The target was 6,7-dimethyl-8-ribityllumazine synthase.

Target sequence: MQRIEATLLAHDLKFALVSTRWNHLIVDRLVEGAELAFVQHGGKTENLDHFLVPGSYEVPLVARRLAETGRYDAVVCLGAVIKGDTDHYDFVAGGAANGILNTSLHTGVPVAFGVLTTDTVEQALNRAGIKAGNKGGEAVLAMIETANLLKQIER

Starting minibinder sequence: SVEEKIEKQAKAIVDIVKKNFLKDDDYEDIEMSYEIYKKDGKYNLKIVIEEKYAESEFFFRLKP

The predicted pose of the binder on its target:
Amino acid sequence: MQRIEATLLAHDLKFALVSTRWNHLIVDRLVEGAELAFVQHGGKTENLDHFLVPGSYEVPLVARRLAETGRYDAVVCLGAVIKGDTDHYDFVAGGAANGILNTSLHTGVPVAFGVLTTDTVEQALNRAGIKAGNKGGEAVLAMIETANLLKQIER
Amino acid sequence: SVEEKIEKQAKAIVDIVKKNFLKDDDYEDIEMSYEIYKKDGKYNLKIVIEEKYAESEFFFRLKP
């Protein structure tokens, strides 16, 4: 049985992070986790570009433009929605509008979208770097290994 | 066959995403699905993960 494994080494990778100002106190913690994961796996900080956009509707367009530059091995998009906000559906609708963002179909660049959807700020913070892990970091780890896998099978 | 290579590749990526993205034990109500589809002559993978406190999508180009 042949086992296909990719490395978690990011030293040759360049990533774009796209995050929203919506709920920025929480989302900034996701970005911190993403940066930490990238650097802890050998990524260079100059190879991690952070793009802050106002809201969910800007995320698809910006992510597509970044993928089209050819500069990035992956694009990671991060957001958060708290119960009582009307924006939970808006971020998902931005994801549903990802027909524009299906940039992996056009450019071949992997794209990840992750959004916390919680009842309280405390629940969101628990997923953004306290004891329950950090969804931003976890997304970056997934994208490091998949980007490296895809390079191995590019022959 | 091309289809076998594409499916093997998709499953490998799904496993990587699951391993790295869903590694904490306190996640609840996890539903994960994926779709392999062909558009403009190219194979693509969409992974959707729905959790109690998060919703995530991952998009990849697959190579025959």

All structures and outcomes here were computed predictions, untested by experiment.

## Variant 1

The variant with aspartate in place of both Glu51 and Tyr53 was predicted to bind far worse than the starting design, which remained the working design. The binder's Glu51, on its second strand, had formed a salt bridge with target Lys135, while Tyr53, in the following loop, had touched target Thr118, Gln123 and Arg127. Both aspartates paired with Arg127, and the backbone hydrogen bonding between position 53 and target Thr117 disappeared.

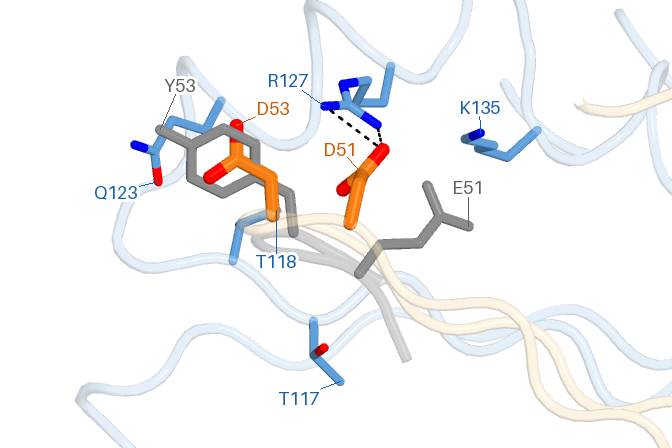
Aspartate at binder positions 51 and 53 near target Thr117, Arg127 and Lys135, with old side chains gray, new ones orange and target residues blue. Each close-up shows one of several predicted models, with close polar atoms joined by dashes; the text goes by what most predictions agree on, which may be fewer bonds.

## Variant 2

When aspartate in place of Tyr53 and phenylalanine in place of Glu57 were introduced, the predicted complex was tighter, and this became the working design. This time Asp53 bridged to target Arg127 while keeping the backbone bond to Thr117. On the binder's third strand, Phe57 retained the backbone pairing with target Phe113 and added nonpolar contact with that residue and Ala97. Either mutation could have supplied the gain.

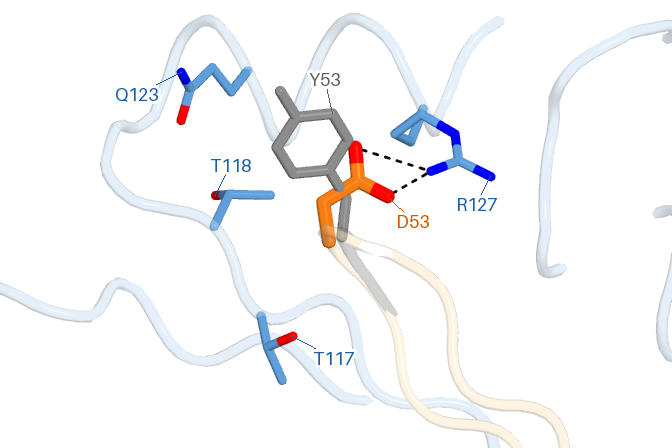
Aspartate in place of binder Tyr53, with target Thr117, Thr118, Gln123 and Arg127.

## Variant 3

Following the introduction of arginine in place of Gln9 and glutamine in place of Glu51, the binder was expected to bind far less tightly, so neither was kept. Position 9, in the first helix, touched target Ile153 as before. Glu51 had bridged to target Arg127 and Lys135, whereas neutral glutamine only hydrogen-bonded to Lys135. The binder's Phe57 also lost contact with target Ala97, leaving the cause uncertain.

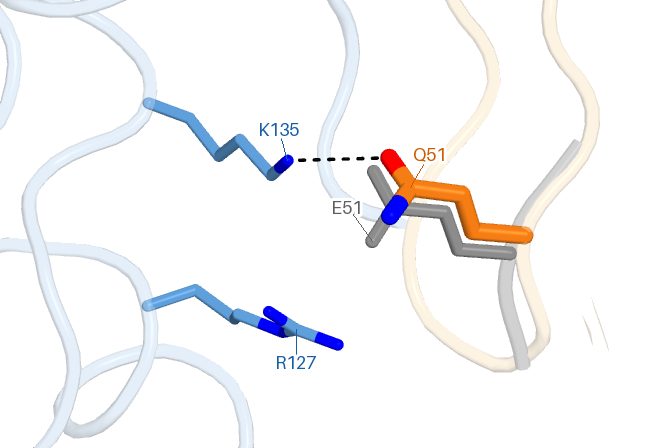
Glutamine in place of binder Glu51, with target Arg127 and Lys135.

## Variant 4

With arginine in place of Lys39 and lysine in place of Glu51, the modelled binder held the target far less avidly and was set aside. Arg39, on the first strand, made fuller contact with target Leu105. Lys51, however, replaced the glutamate's salt bridges with a positive charge close to target Lys135, so repulsion plausibly contributed.

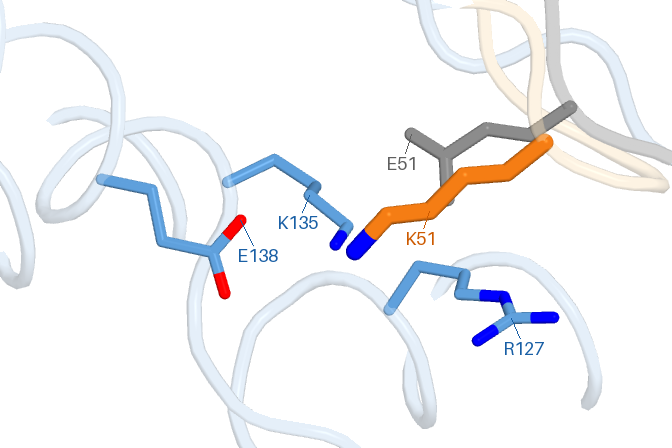
Lysine in place of binder Glu51, with target Arg127, Lys135 and Glu138.

## Variant 5

The variant with arginine in place of Asn20, serine in place of Ala54 and isoleucine in place of Glu55 was predicted to bind better, and it became the working design. In the first helix, Arg20 turned a hydrogen bond with target Glu145 into a salt bridge and still lay against Leu141 and Ala142. Ser54 and Ile55 preserved the third strand's backbone bonds to target Thr117 and Val115, while the binder's Phe57 gained contact with target Ala93. The new charge pair was a reasonable explanation, though it was not tested alone.

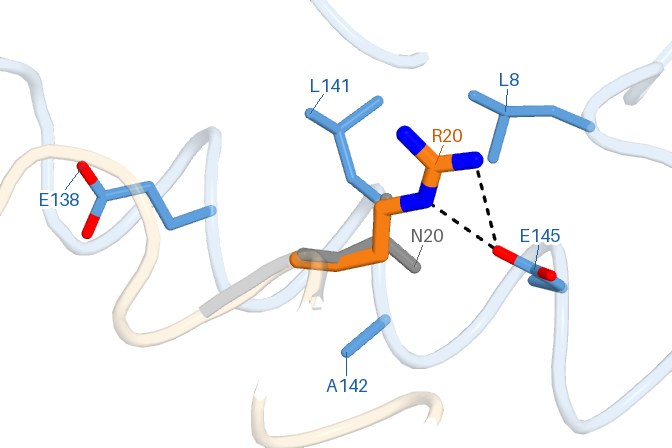
Arginine in place of binder Asn20, with target Leu141, Ala142 and Glu145.

## Variant 6

When histidine in place of Arg20 and glycine in place of Asp53 were introduced, the computed complex was weaker, and both were discarded. His20 reached target Leu8 but offered Glu145 only a hydrogen bond. Gly53 kept the backbone bond to target Thr117, yet had no side chain for Thr118 or Arg127. Each mutation thus removed a charge pair, which may have explained the decline.

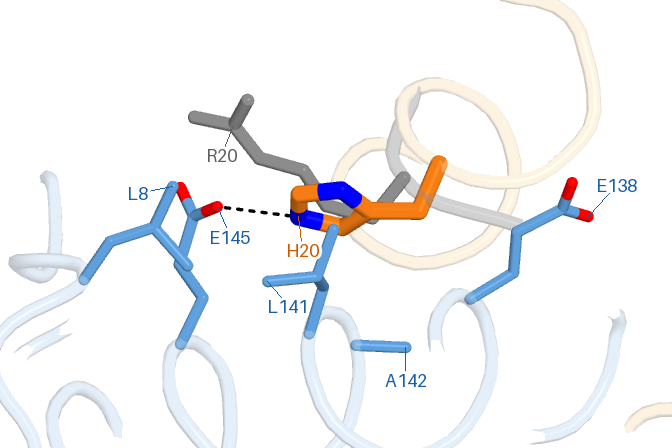
Histidine in place of binder Arg20, with target Leu8, Leu141, Ala142 and Glu145.

## Variant 7

Following the introduction of histidine in place of both Phe21 and Ser54, the binder was expected to bind less tightly, and the working design stood. Phe21, in the first helix, had rested against target Lys135, Glu138 and Ala139, and the smaller, more polar ring no longer lay against Lys135. His54 added contacts with target Gly114, Val115 and Lys135, but the binder's Asp25 lost its salt bridges to target Arg127 and Lys135.

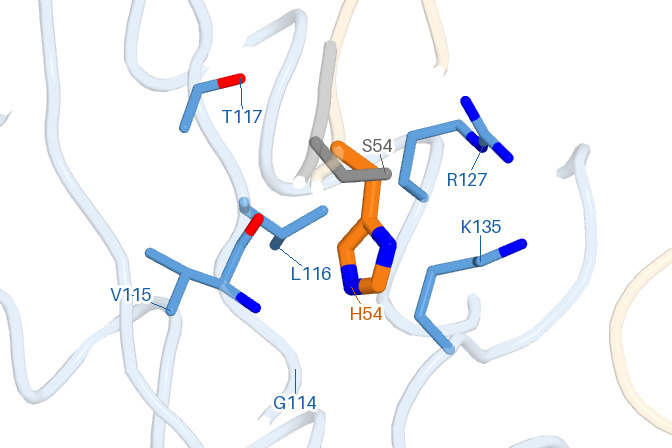
Histidine in place of binder Ser54, with target Gly114, Val115, Leu116 and Lys135.

## Variant 8

With methionine in place of Ile16 and leucine in place of Phe59, the modelled binder held the target far less avidly, so neither was retained. Met16, in the first helix, still touched target Glu145 and Leu149 but lost Thr146. Phe59, on the third strand, had covered target Ile100, Leu101, Ser104 and Val111, whereas leucine's side chain reached only Ile100 and Leu101. Both replacements were hydrophobic, which suggested that shape mattered too.

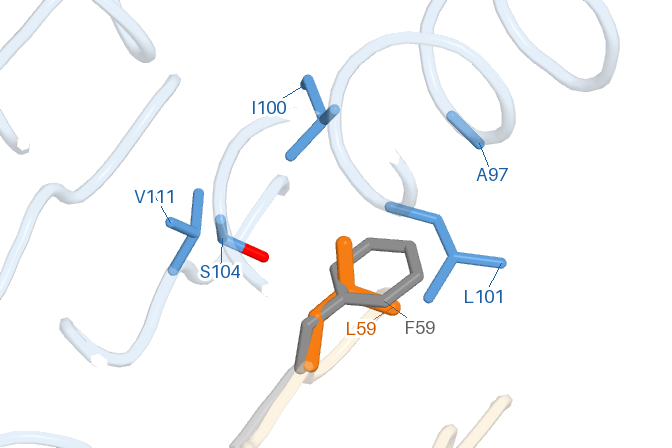
Leucine in place of binder Phe59, with target Ile100, Leu101, Ser104 and Val111.

## Variant 9

The variant with aspartate in place of Glu51, threonine in place of Ile55 and methionine in place of Arg61 was predicted to bind worse and was dropped. The shorter Asp51 merely grazed target Lys135 and formed no salt bridge. Thr55 kept the backbone pairing with target Val115. Met61, on the third strand, still touched target Gly108 but lacked arginine's hydrogen bond to the backbone of Leu105.

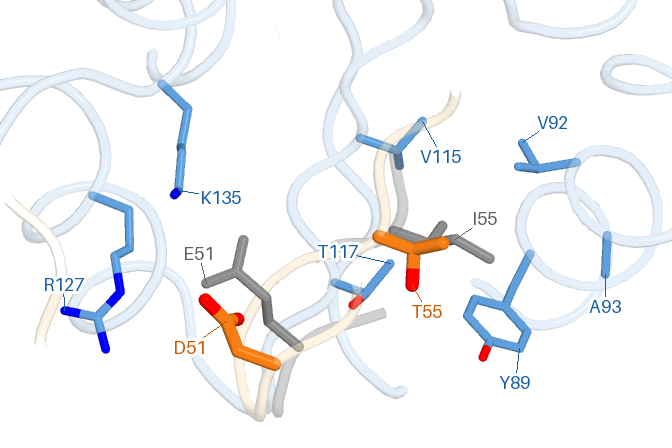
Threonine in place of binder Ile55 and aspartate in place of Glu51, with target Val115, Arg127 and Lys135.

## Variant 10

When asparagine in place of Ile16, leucine in place of Arg20 and tyrosine in place of Phe57 were introduced, the predicted complex was much weaker, and none was kept. Asn16 lost contact with target Thr146, and Leu20 touched Glu145 without a charge to pair with it. Tyr57 kept the phenylalanine's contacts and added a hydrogen bond to the backbone of target Ala93, so the helix mutations seemed the likelier cause.

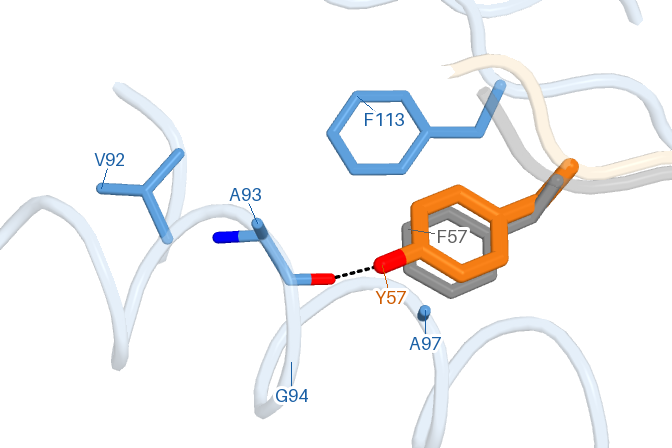
Tyrosine in place of binder Phe57, with target Ala93, Ala97 and Phe113.

## Variant 11

Following the introduction of glutamate in place of both Phe21 and Lys52, and leucine in place of Phe59, the binder was expected to bind less tightly and was not pursued. Glu21 bridged to target Lys135 but gave up the ring's packing and sat near the like charge of Glu138. Loop position 52 only brushed target Thr117, before and after. Leu59 again covered less than phenylalanine, resting only on target Leu101.

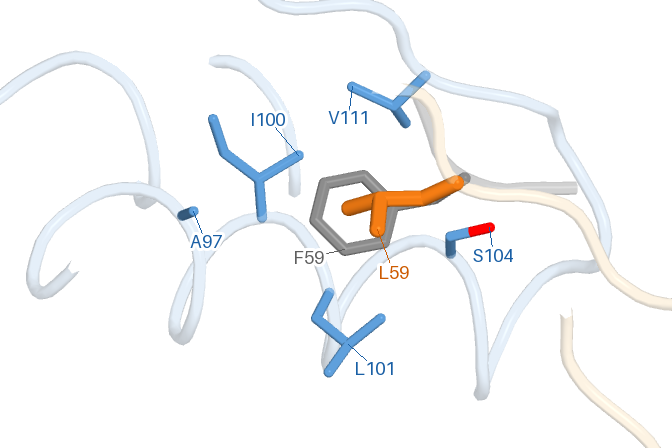
Leucine in place of binder Phe59, with target Ile100, Leu101, Ser104 and Val111.

## Variant 12

With asparagine in place of both Ser54 and Phe60, the modelled binder held the target far less avidly, and the working design stayed. Phe60, on the third strand, had nestled among target Pro110, Met143, Thr146 and Leu150. The binder shifted position, leaving Asn60 only skimming target Leu105 and Gly108, and Asn54 without serine's contacts to Leu116 and Thr117. A small polar amide was probably a poor substitute for a hydrophobic anchor.

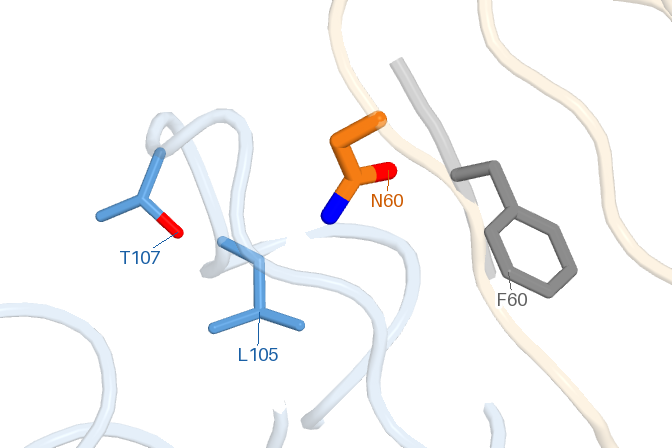
Asparagine in place of binder Phe60 near target Leu105 and Thr107, with the old binder overlaid on the new pose.

## Variant 13

The variant with valine in place of Asp24 and tryptophan in place of Phe57 was predicted to bind about equally and was not adopted. Val24, in the second helix, removed a negative charge near target Glu138 but made no lasting contact. Trp57 kept target Ala97 and Phe113 while losing Ala93, so the site seemed to tolerate a larger ring.

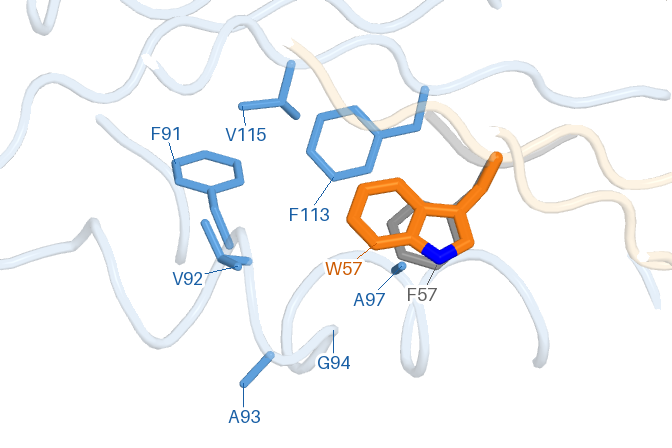
Tryptophan in place of binder Phe57, with target Ala93, Ala97 and Phe113.

## Variant 14

When leucine in place of both Ile55 and Phe57, and glutamine in place of Phe58, were introduced, the computed complex was much weaker, and all were discarded. Leu55 gained contact with target Tyr89 and Ala93, while Leu57 lost Ala93. Gln58 kept target Ala112 but no longer reached Met143. The backbone pairing at positions 55 and 57 survived, suggesting that it could not compensate for the missing rings.

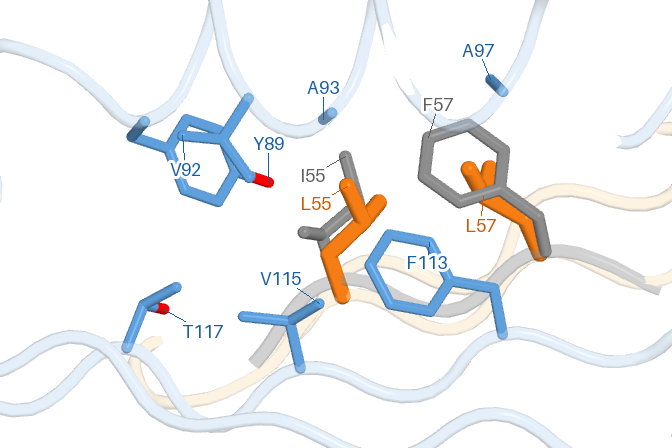
Leucine in place of binder Ile55 and Phe57, with target Tyr89, Ala93, Ala97 and Phe113.

## Variant 15

Following the introduction of leucine in place of Gln9, histidine in place of Asp53 and arginine in place of Phe57, the binder was expected to bind less tightly and was set aside. Leu9 extended its contact from target Ile153 to Leu149 and Leu150. However, His53 traded the salt bridge with target Arg127 for contact with Gln123. Arg57 brought a charge to a nonpolar patch, and its side chain lost target Ala93 and Phe113.

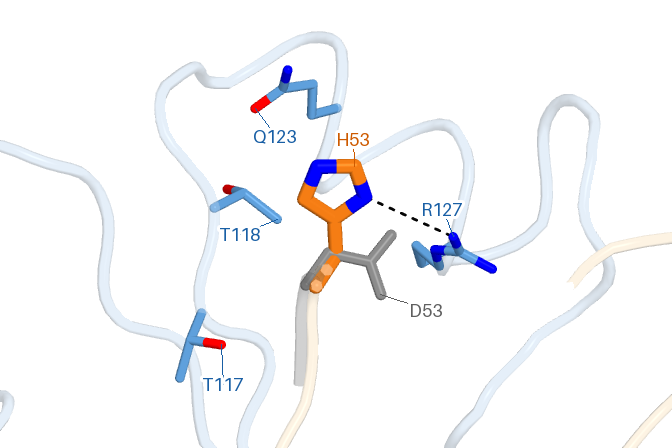
Histidine in place of binder Asp53, with target Thr118, Gln123 and Arg127.

## Variant 16

With leucine in place of Asn44 and arginine in place of Lys63, the modelled binder held the target much as before, so the working design was unchanged. On the second strand, Leu44 exchanged hydrogen bonds to target Ser104 for packing against Leu101 and Ser104, while keeping Leu105. Near the binder's C-terminus, Arg63 still touched target Ile153 and Glu154 but lost the salt bridge to the latter. Gains and losses may have cancelled.

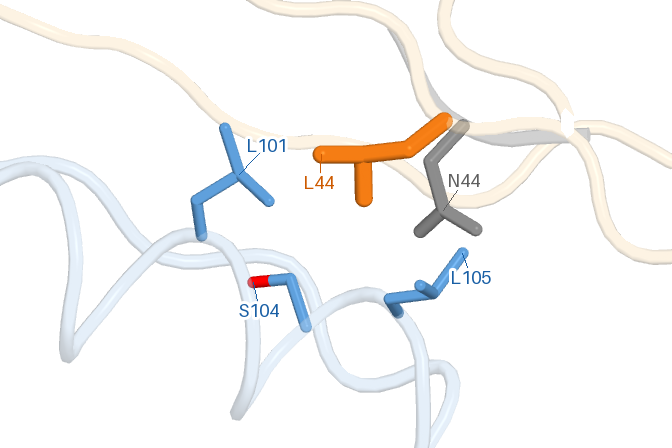
Leucine in place of binder Asn44, with target Leu101, Ser104 and Leu105.

## Variant 17

The variant with lysine in place of Tyr37 and glutamine in place of Asp53 was predicted to bind worse and was dropped. Tyr37, on the first strand, had leaned on target Leu101, whereas lysine found no stable partner. Gln53 touched target Thr118 and Gln123 but lost the salt bridge to Arg127. As with glycine and histidine, removing the acid at position 53 accompanied a decline, though never as the sole mutation.

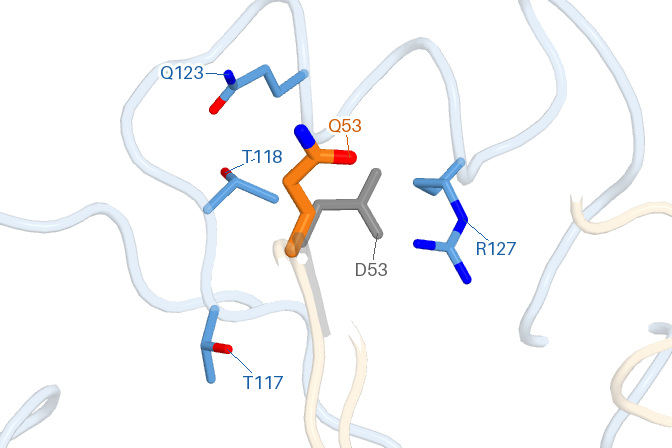
Glutamine in place of binder Asp53, with target Thr118, Gln123 and Arg127.

## Variant 18

When phenylalanine in place of Tyr37 and methionine in place of Asn44 were introduced, the predicted complex was tighter, and this became the working design. Phe37 kept the contact with target Leu101. Met44 gave up the hydrogen bonds to target Ser104 and lay against it and Leu105, which the binder's Lys39 and Lys42 now also touched. A less polar surface plausibly suited these leucines, although Leu44 had brought no net gain in variant 16.

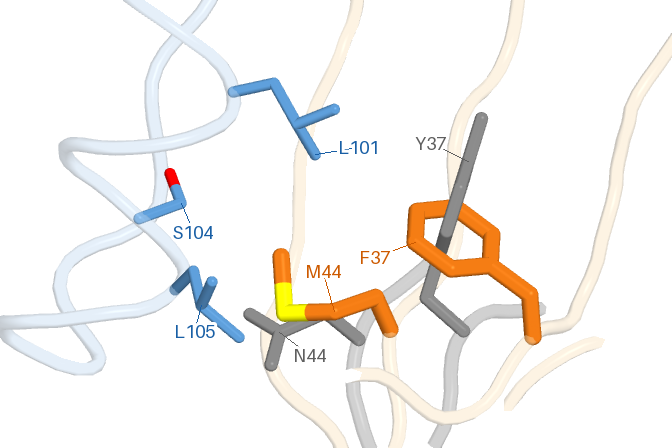
Phenylalanine in place of binder Tyr37 and methionine in place of Asn44, with target Leu101, Ser104 and Leu105.

## Variant 19

Following the introduction of tyrosine in place of Phe21 and leucine in place of both Met44 and Glu51, the binder was expected to bind more tightly, and all were kept. Tyr21 preserved the ring's contacts with target Lys135, Glu138 and Ala139, and Leu44 added Leu101. Leu51 scarcely reached target Arg127 and Lys135, but the binder's Asp26 now bridged to Arg127, and its Lys23 to target Glu138. The salt bridges of Glu51 were therefore dispensable here, perhaps because other charges compensated, and their loss alone could not readily explain the earlier declines.

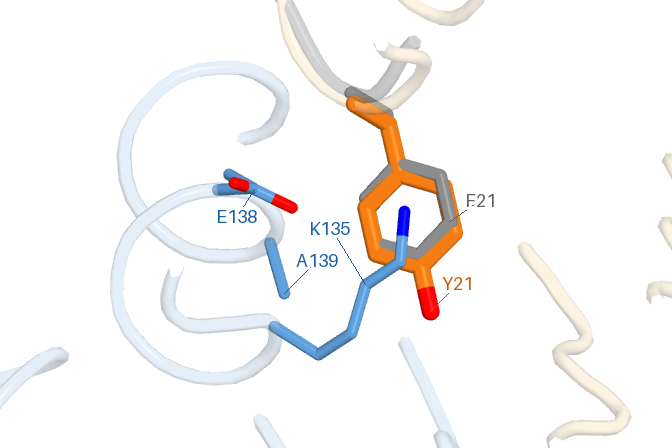
Tyrosine in place of binder Phe21, with target Lys135, Glu138 and Ala139.

## The final design and what the predictions favored

Variant 19 was the best overall, with a confidently modelled interface and far better predicted binding than the starting design.

Final sequence: SVEEKIEKQAKAIVDIVKKRYLKDDDYEDIEMSYEIFKKDGKYLLKIVIELKDSISFFFFRLKP

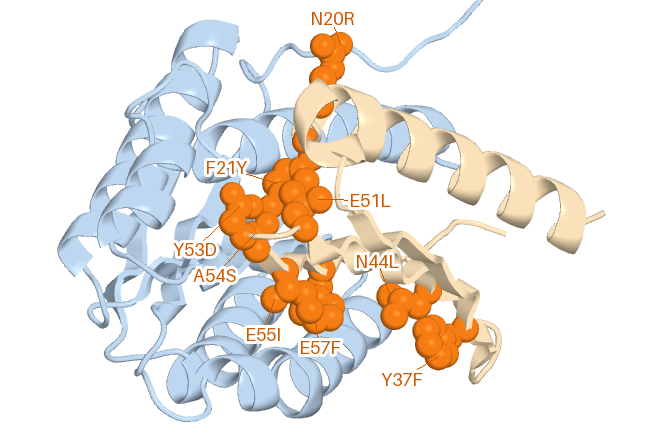
The final complex, with the target pale blue, the binder pale orange and side chains that differ from the start as orange spheres.

The predictions favored a binder strand that paired its backbone with target Val111, Phe113, Val115 and Thr117 and carried aromatic rings on both faces. On one face, binder Phe57 and Phe59 covered the target helix around Ala97, Ile100 and Leu101. On the other, Phe58 and Phe60 met target Ala112, Pro110 and Met143. Nonpolar side chains at binder positions 37 and 44 suited target Leu101 and Leu105, while the first helix did best with isoleucine at 16 and phenylalanine or tyrosine at 21.

Around this core, the models favored complementary charges: binder Arg20 beside target Glu145, and binder Asp53 beside target Arg127 with the backbone bond to Thr117 intact. Position 51 did not require an acid. Because every variant combined mutations, these preferences remained inferences. The changes to avoid, by these predictions, were a positive charge near target Lys135, removal of the charge at binder position 20 or 53, and nonaromatic replacements for the phenylalanines at binder positions 57 to 60.